The nanobody covers a patch where the end of a helix, a short strand and two loops meet on its target, a putative bacterial regulator of the iron-only hydrogenase system. The patch offers basic side chains, exposed backbone and a proline ring. All structures and binding outcomes here come from computation, not experiment.

Target sequence: MNESQIRLLGVLIKQRQNVATQVQELLTRYGCSIKTRLGMHEATDDRCAPHGLIILELTGASEDMLKLESELNALPGVDAKNITFDL

Starting nanobody, which is the first lead: QVQLVESGGGLVRTGGSLRLSCAASGSNSDIEEAKWYRQAPGLQREWIATISEYGSVNYASSVEGRFTGSRENEETVYLYLNNLEPEDTAVYYCEVEVENDPDSYWGQGTQVTVSS

Residues are numbered sequentially along each chain, without an antibody scheme. All mutations are in the nanobody.

## Candidate 1

Glu32 forms a salt bridge with target Arg16. Glu97 forms one with target Lys14 and also contacts Gln17, Pro76 and Gly77, while Ser104 grazes Pro76. What follows from Glu32 to Thr, Glu97 to Arg and Ser104 to Thr?

Prediction: The trio is predicted to diminish binding sharply, and no reliable complex emerges. Removing acids and adding a positive charge beside a basic loop may be responsible.

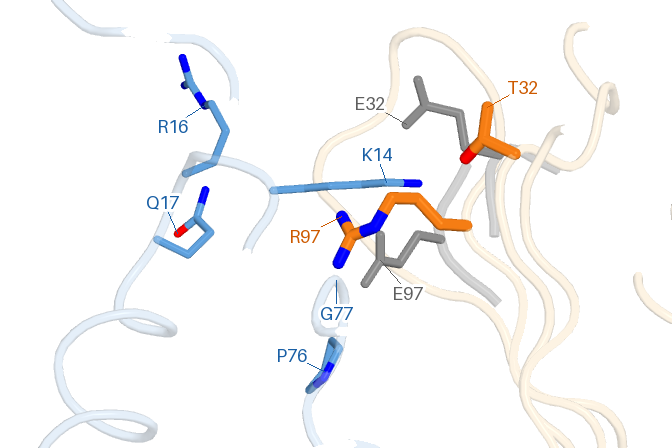
Glu97 to Arg and Glu32 to Thr near target Lys14, Arg16 and Pro76, with old side chains gray, new ones orange and target residues blue. Only one of the repeated predictions is pictured each time, with dashes for its possible hydrogen bonds; some don't hold up in repeat predictions, and the text doesn't count them.

## Candidate 2

Val57 in CDR2 and Asn100 in CDR3 make no lasting target contact, and Pro102 skims target Arg16 and Gln17. How does the design fare with Val57 to Thr, Asn100 to Asp and Pro102 to Thr?

Prediction: These mutations are predicted to boost binding, giving a new lead. Only Thr57 reaches the target, brushing Lys81. Nanobody Asn58 gains a hydrogen bond to target Asn73, while Lys35 stops packing against Asn73 and Glu97 loses its bond to Gln17. The contacts do not clearly explain the gain.

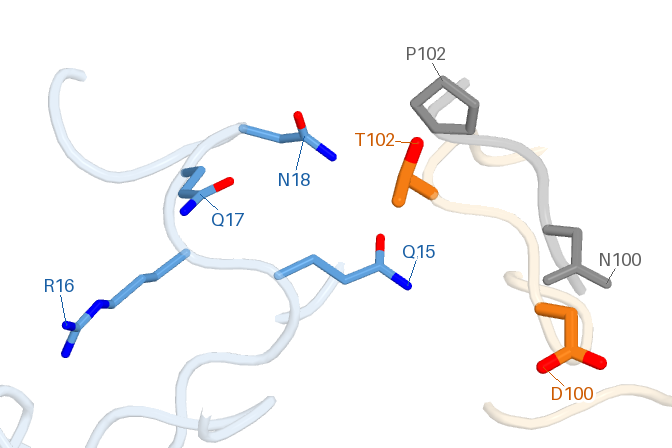
Pro102 to Thr and Asn100 to Asp near target Arg16 and Gln17.

## Candidate 3

Asn58 hydrogen-bonds to target Asn73, Asp79 and the Ala80 backbone, and rests against Lys81. Glu97 bonds to the target's Gly77 backbone. What do Asn58 to Tyr and Glu97 to Ile do?

Prediction: The pair is predicted to diminish binding, so the lead stands. Ile97 lies against target Arg16 and Pro76, and Tyr58 against Asp79 and Lys81. Position 58's hydrogen bonds vanish, as does nanobody Ser56's bond to Lys81, and these losses may outweigh the new packing.

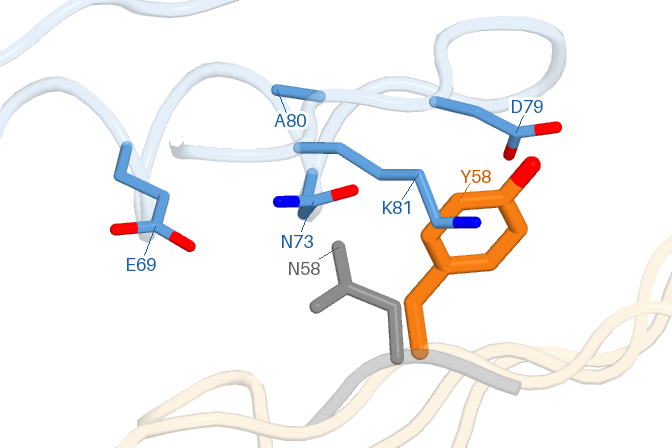
Asn58 to Tyr beside target Asn73, Asp79, Ala80 and Lys81.

## Candidate 4

Thr50 in CDR2 lightly contacts target Asn73 and Asp79. Does Thr50 to Ser matter?

Prediction: Losing this methyl group is predicted to diminish binding, and the lead is kept. Ser50 brushes only Asn73, though nanobody Lys35 gains a bond to the target's Leu75 backbone. The methyl may fill space or steady neighboring side chains.

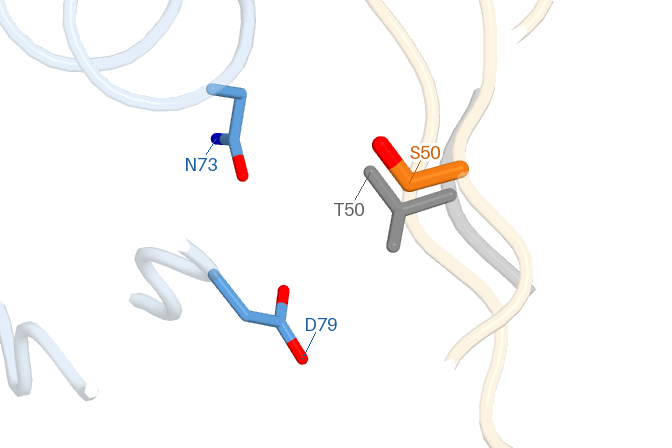
Thr50 to Ser near target Asn73 and Asp79.

## Candidate 5

In CDR2, Ser52 grazes target Asp79, Ser56 hydrogen-bonds to Lys81, and Asn58 bonds to Asn73, Asp79 and Ala80. What comes of Ser52 to His, Ser56 to Thr and Asn58 to Asp?

Prediction: The set is predicted to diminish binding greatly and is dropped. No dependable pose is found. Aspartate lacks asparagine's hydrogen-bond donor and could repel target Asp79, but the other mutations may contribute.

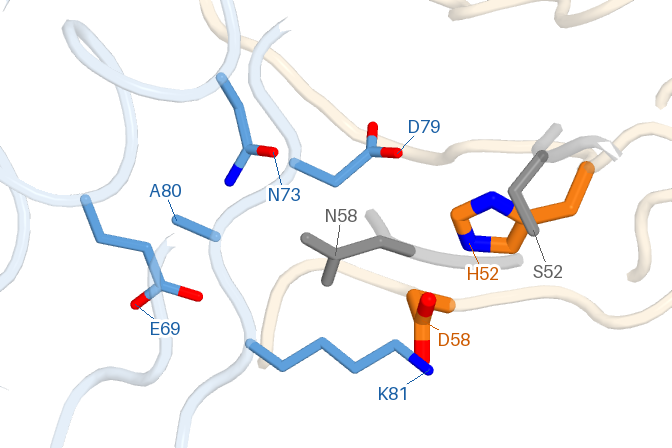
Asn58 to Asp and Ser52 to His near target Asn73, Asp79 and Lys81.

## Candidate 6

In the current lead, Glu32 in CDR1 just reaches target Lys14, and Asn58 bonds to the target's helix and strand. How do Glu32 to Tyr and Asn58 to Tyr perform?

Prediction: Together the tyrosines are predicted to diminish binding steeply, leaving the lead in place. With no trustworthy pose, crowding by the rings and loss of Asn58's bonds are only possibilities.

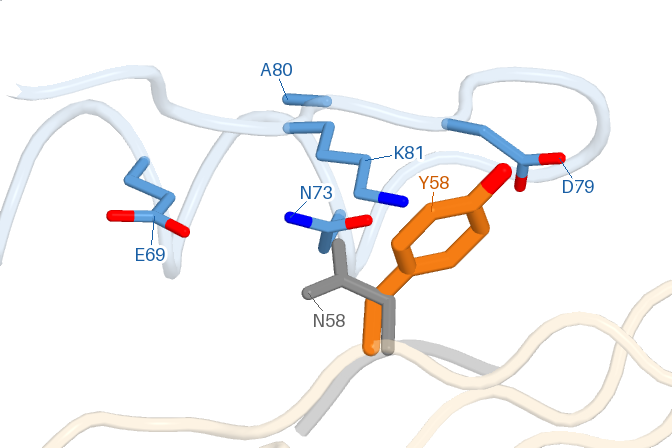
Asn58 to Tyr with target Asn73, Asp79 and Lys81.

## Candidate 7

Ser52 sits at the edge of target Asp79, to which Asn58 hydrogen-bonds. What about Ser52 to Gly with Asn58 to Tyr?

Prediction: This pairing is predicted to diminish binding severely and is set aside. Its placement is uncertain. Glycine may loosen CDR2 while tyrosine removes the amide's bonds.

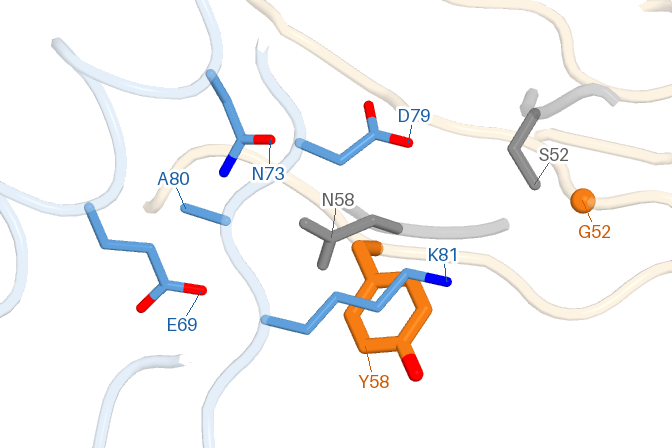
Asn58 to Tyr and Ser52 to Gly near target Asp79, Ala80 and Lys81.

## Candidate 8

Asn58 bonds to target Asn73, Asp79 and Ala80, whereas Asp101 and Thr102 have no regular partner. What results from Asn58 to Val, Asp101 to Thr and Thr102 to Asn?

Prediction: The combination is predicted to diminish binding markedly, so the lead holds. No convincing complex forms. Val58 is the likeliest cause, since its side chain cannot hydrogen-bond, though it is not tested alone.

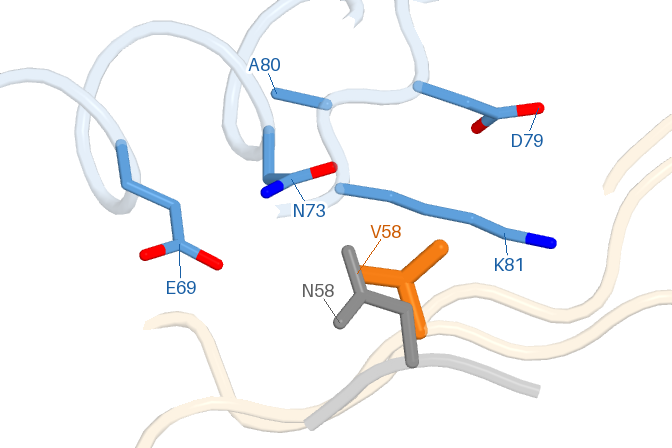
Asn58 to Val facing target Asn73, Asp79 and Ala80.

## Candidate 9

Glu32 skims target Lys14, and Ser56 hydrogen-bonds to target Lys81. What is the effect of Glu32 to Tyr and Ser56 to Val?

Prediction: These changes are predicted to diminish binding sharply and are discarded. The pose is unreliable. Valine lacks serine's hydroxyl, and tyrosine may be too bulky.

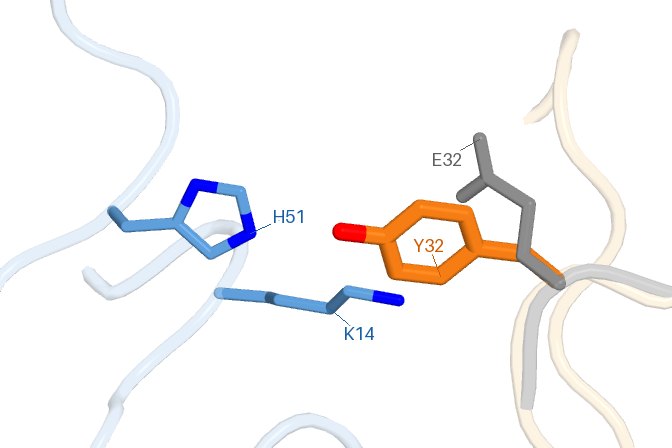
Glu32 to Tyr, overlaid on the lead's pose, near target Lys14 and His51.

## Candidate 10

Glu97 in CDR3 hydrogen-bonds to the backbone of target Gly77. How does Glu97 to Leu compare?

Prediction: Leucine is predicted to boost binding, and this becomes the current lead. Leu97 nestles against target Arg16 and Pro76. Nanobody Glu32 and Lys35 gain packing with Lys14 and Asn73 respectively, while Trp47 leaves Ser70. The proline ring and arginine's carbon chain probably suit a nonpolar neighbor. Isoleucine made similar contacts in candidate 3, which points to Tyr58 as the trouble there.

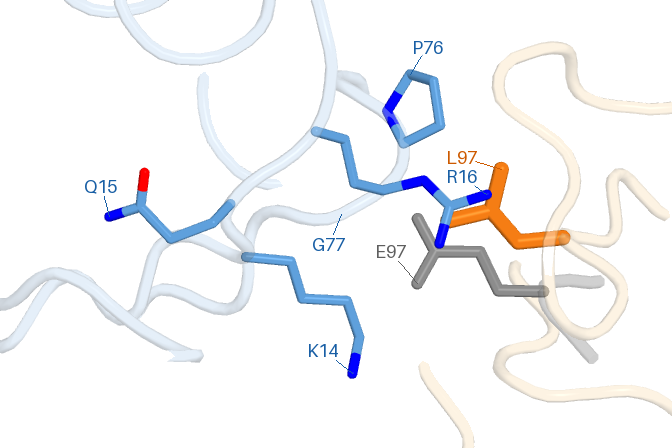
Glu97 to Leu among target Lys14, Arg16, Pro76 and Gly77.

## Candidate 11

Glu32 now packs and pairs with target Lys14, Thr50 brushes Asn73 and Asp79, and Leu97 lies against Arg16 and Pro76. What happens with Glu32 to Asp, Thr50 to Ser and Leu97 to Tyr?

Prediction: The three are predicted to diminish binding greatly, and the lead stays. Asp32 forms salt bridges with target Lys14 and Arg16, and Tyr97 keeps leucine's partners, but nanobody Glu95 loses Pro76. Ser50 was unfavorable alone, and the larger ring may fit less well. Extra salt bridges do not guarantee a better design.

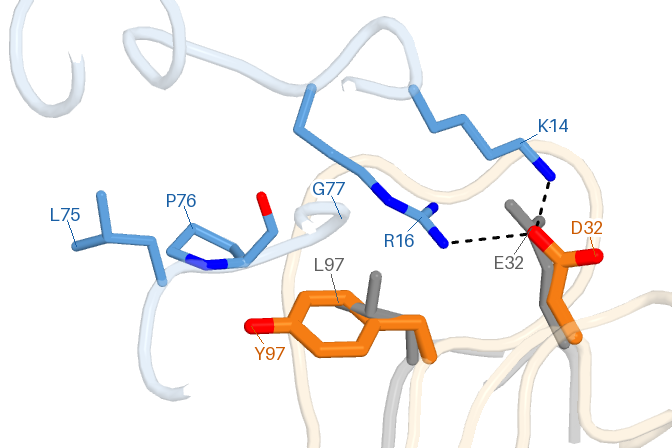
Leu97 to Tyr and Glu32 to Asp near target Lys14, Arg16 and Pro76.

## Candidate 12

Asp101 hydrogen-bonds through its backbone to target Arg16. What does Asp101 to Tyr change?

Prediction: The swap is predicted to leave binding about the same and is not adopted. Tyr101 keeps the bond, which any side chain could presumably allow, though nanobody Glu32 stops packing against target Lys14.

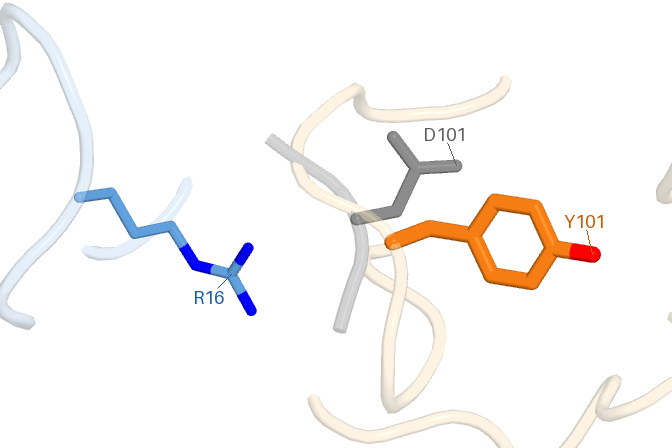
Asp101 to Tyr beside target Arg16.

## Candidate 13

In CDR3, Val98 has no stable target contact, Thr102 grazes target Arg16, and Ser104 grazes Pro76. How do Val98 to Ile, Thr102 to Val and Ser104 to Gln fare?

Prediction: Little change in binding is predicted, so the lead remains. Ile98 brushes target Arg16, the Val102 backbone bonds to it, and Gln104 rests on Pro76. These contacts may be too peripheral to matter.

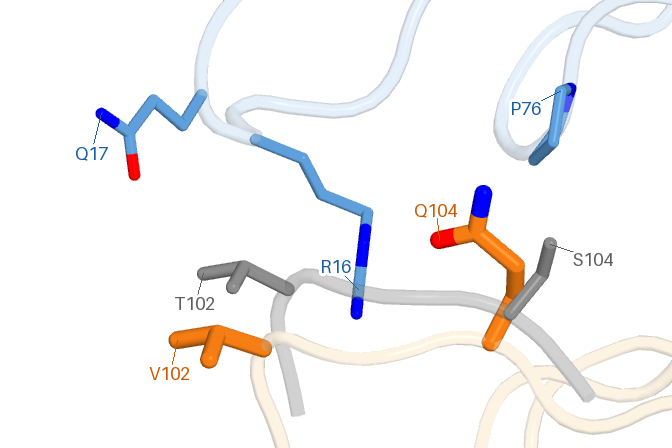
Thr102 to Val and Ser104 to Gln near target Arg16, Gln17 and Pro76.

## Candidate 14

Glu95 lies against target Pro76, which Ser104 only skims. What follows from Glu95 to Lys and Ser104 to Gly?

Prediction: The two are predicted to boost binding and are carried forward. Lys95 still packs against Pro76, and Gly104 has no lasting contact. The nanobody's Val98 and Asp100 backbones gain bonds to target Arg16, and Lys35 meets Leu75, while Glu32 lets go of Lys14. CDR3 may settle more favorably, but neither mutation can be credited alone.

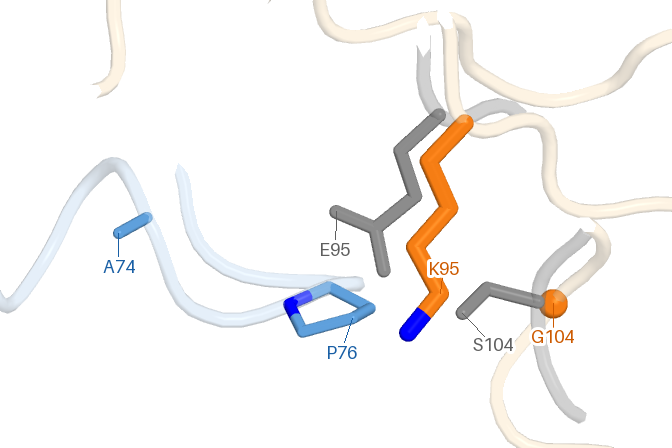
Glu95 to Lys and Ser104 to Gly near target Ala74 and Pro76.

## Candidate 15

Lys35 in CDR1 bonds to the backbone of target Asn73 and Val78 and lies against Leu75 and Pro76. Leu97 contacts target Lys14, Arg16 and Pro76. What do Lys35 to Arg and Leu97 to Ala bring?

Prediction: The pair is predicted to diminish binding severely, and the lead is retained. No credible pose results. Arginine's broad tip may not fit among the backbone carbonyls, and alanine offers little packing surface.

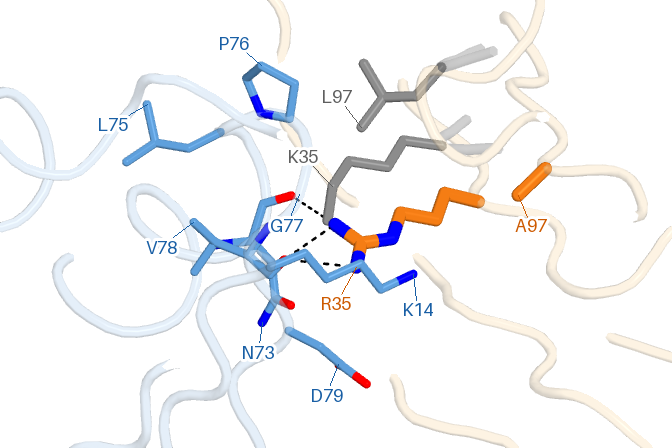
Lys35 to Arg and Leu97 to Ala around target Asn73, Pro76 and Val78.

## Candidate 16

Glu53 in CDR2 forms a salt bridge with target Lys14. What about Glu53 to Asp?

Prediction: The shorter acid is predicted to leave binding essentially unchanged, so the lead stands. Asp53 keeps the bridge, and nanobody Tyr54 adds a hydrogen bond to target Asp79. Either length seems to reach the flexible lysine.

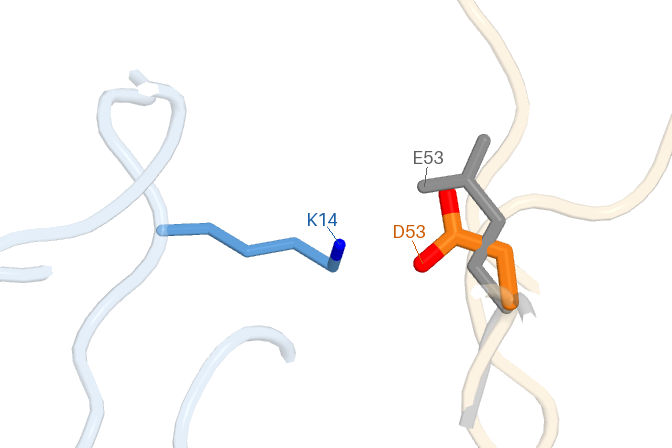
Glu53 to Asp beside target Lys14.

## Candidate 17

Glu53 pairs with target Lys14, Asn58 bonds to Asn73, Asp79 and Ala80, and Asp103 brushes Pro76. What comes of Glu53 to Gln, Asn58 to His and Asp103 to Thr?

Prediction: This set is predicted to diminish binding substantially and is dropped. Gln53 loses Lys14, His58 keeps the strand contacts but loses Asn73, and Thr103 still brushes Pro76. Nanobody Ser56 also releases Lys81, and Lys35 and Lys95 slip off Pro76. These losses probably add up.

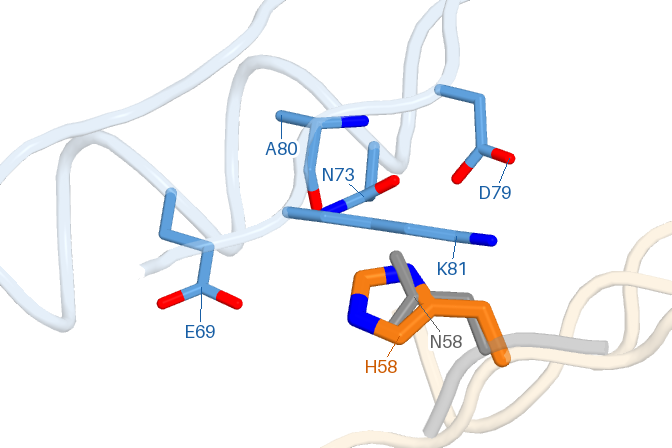
Asn58 to His near target Asn73, Asp79, Ala80 and Lys81.

## Candidate 18

Glu32 forms a salt bridge with target Arg16 in the current lead. How does Glu32 to Val perform?

Prediction: Valine is predicted to make little difference to binding and is not kept. Val32 merely grazes target Lys14, suggesting that the lost bridge contributes little.

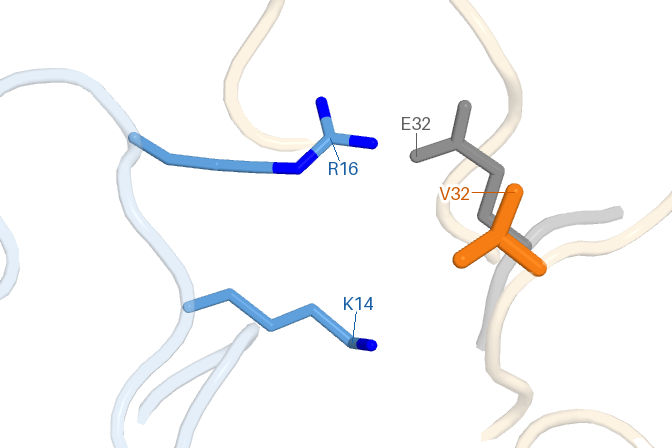
Glu32 to Val near target Lys14 and Arg16.

## What the target wants

The best design is candidate 14, carrying Val57 to Thr, Glu95 to Lys, Glu97 to Leu, Asn100 to Asp, Pro102 to Thr and Ser104 to Gly. It is predicted to bind far better than the start, with moderate confidence in its interface.

Final sequence: QVQLVESGGGLVRTGGSLRLSCAASGSNSDIEEAKWYRQAPGLQREWIATISEYGSTNYASSVEGRFTGSRENEETVYLYLNNLEPEDTAVYYCKVLVEDDTDGYWGQGTQVTVSS

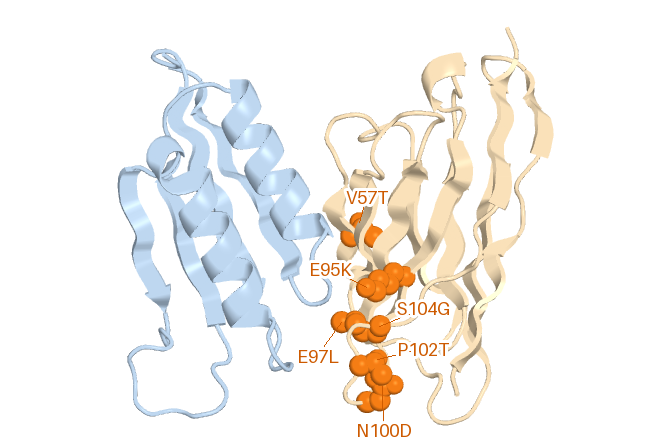
The final complex, with the target pale blue, the nanobody pale orange and side chains that differ from the start as orange spheres.

Along the target's helix and strand, the predictions favor precise polar contacts: nanobody Lys35 to the Asn73 and Val78 backbone, Ser56 to Lys81, and Asn58 to Asn73, Asp79 and Ala80, with Thr50 alongside. Every candidate replacing Lys35, Ser56 or Asn58 fares worse, although always with other mutations present. Framework Tyr37 and Trp47, never varied, cover target Ala74.

At the target's loops, the predictions favor leucine at nanobody position 97 against Pro76 and Arg16, an acid at 53 for Lys14, and a CDR3 backbone that bonds to Arg16. Position 32 tolerates valine, and 101 tolerates tyrosine. The predictions argue against serine at 50 and, less certainly, against replacing Asn58, enlarging Lys35, tyrosine at 32, and arginine, alanine or tyrosine at 97.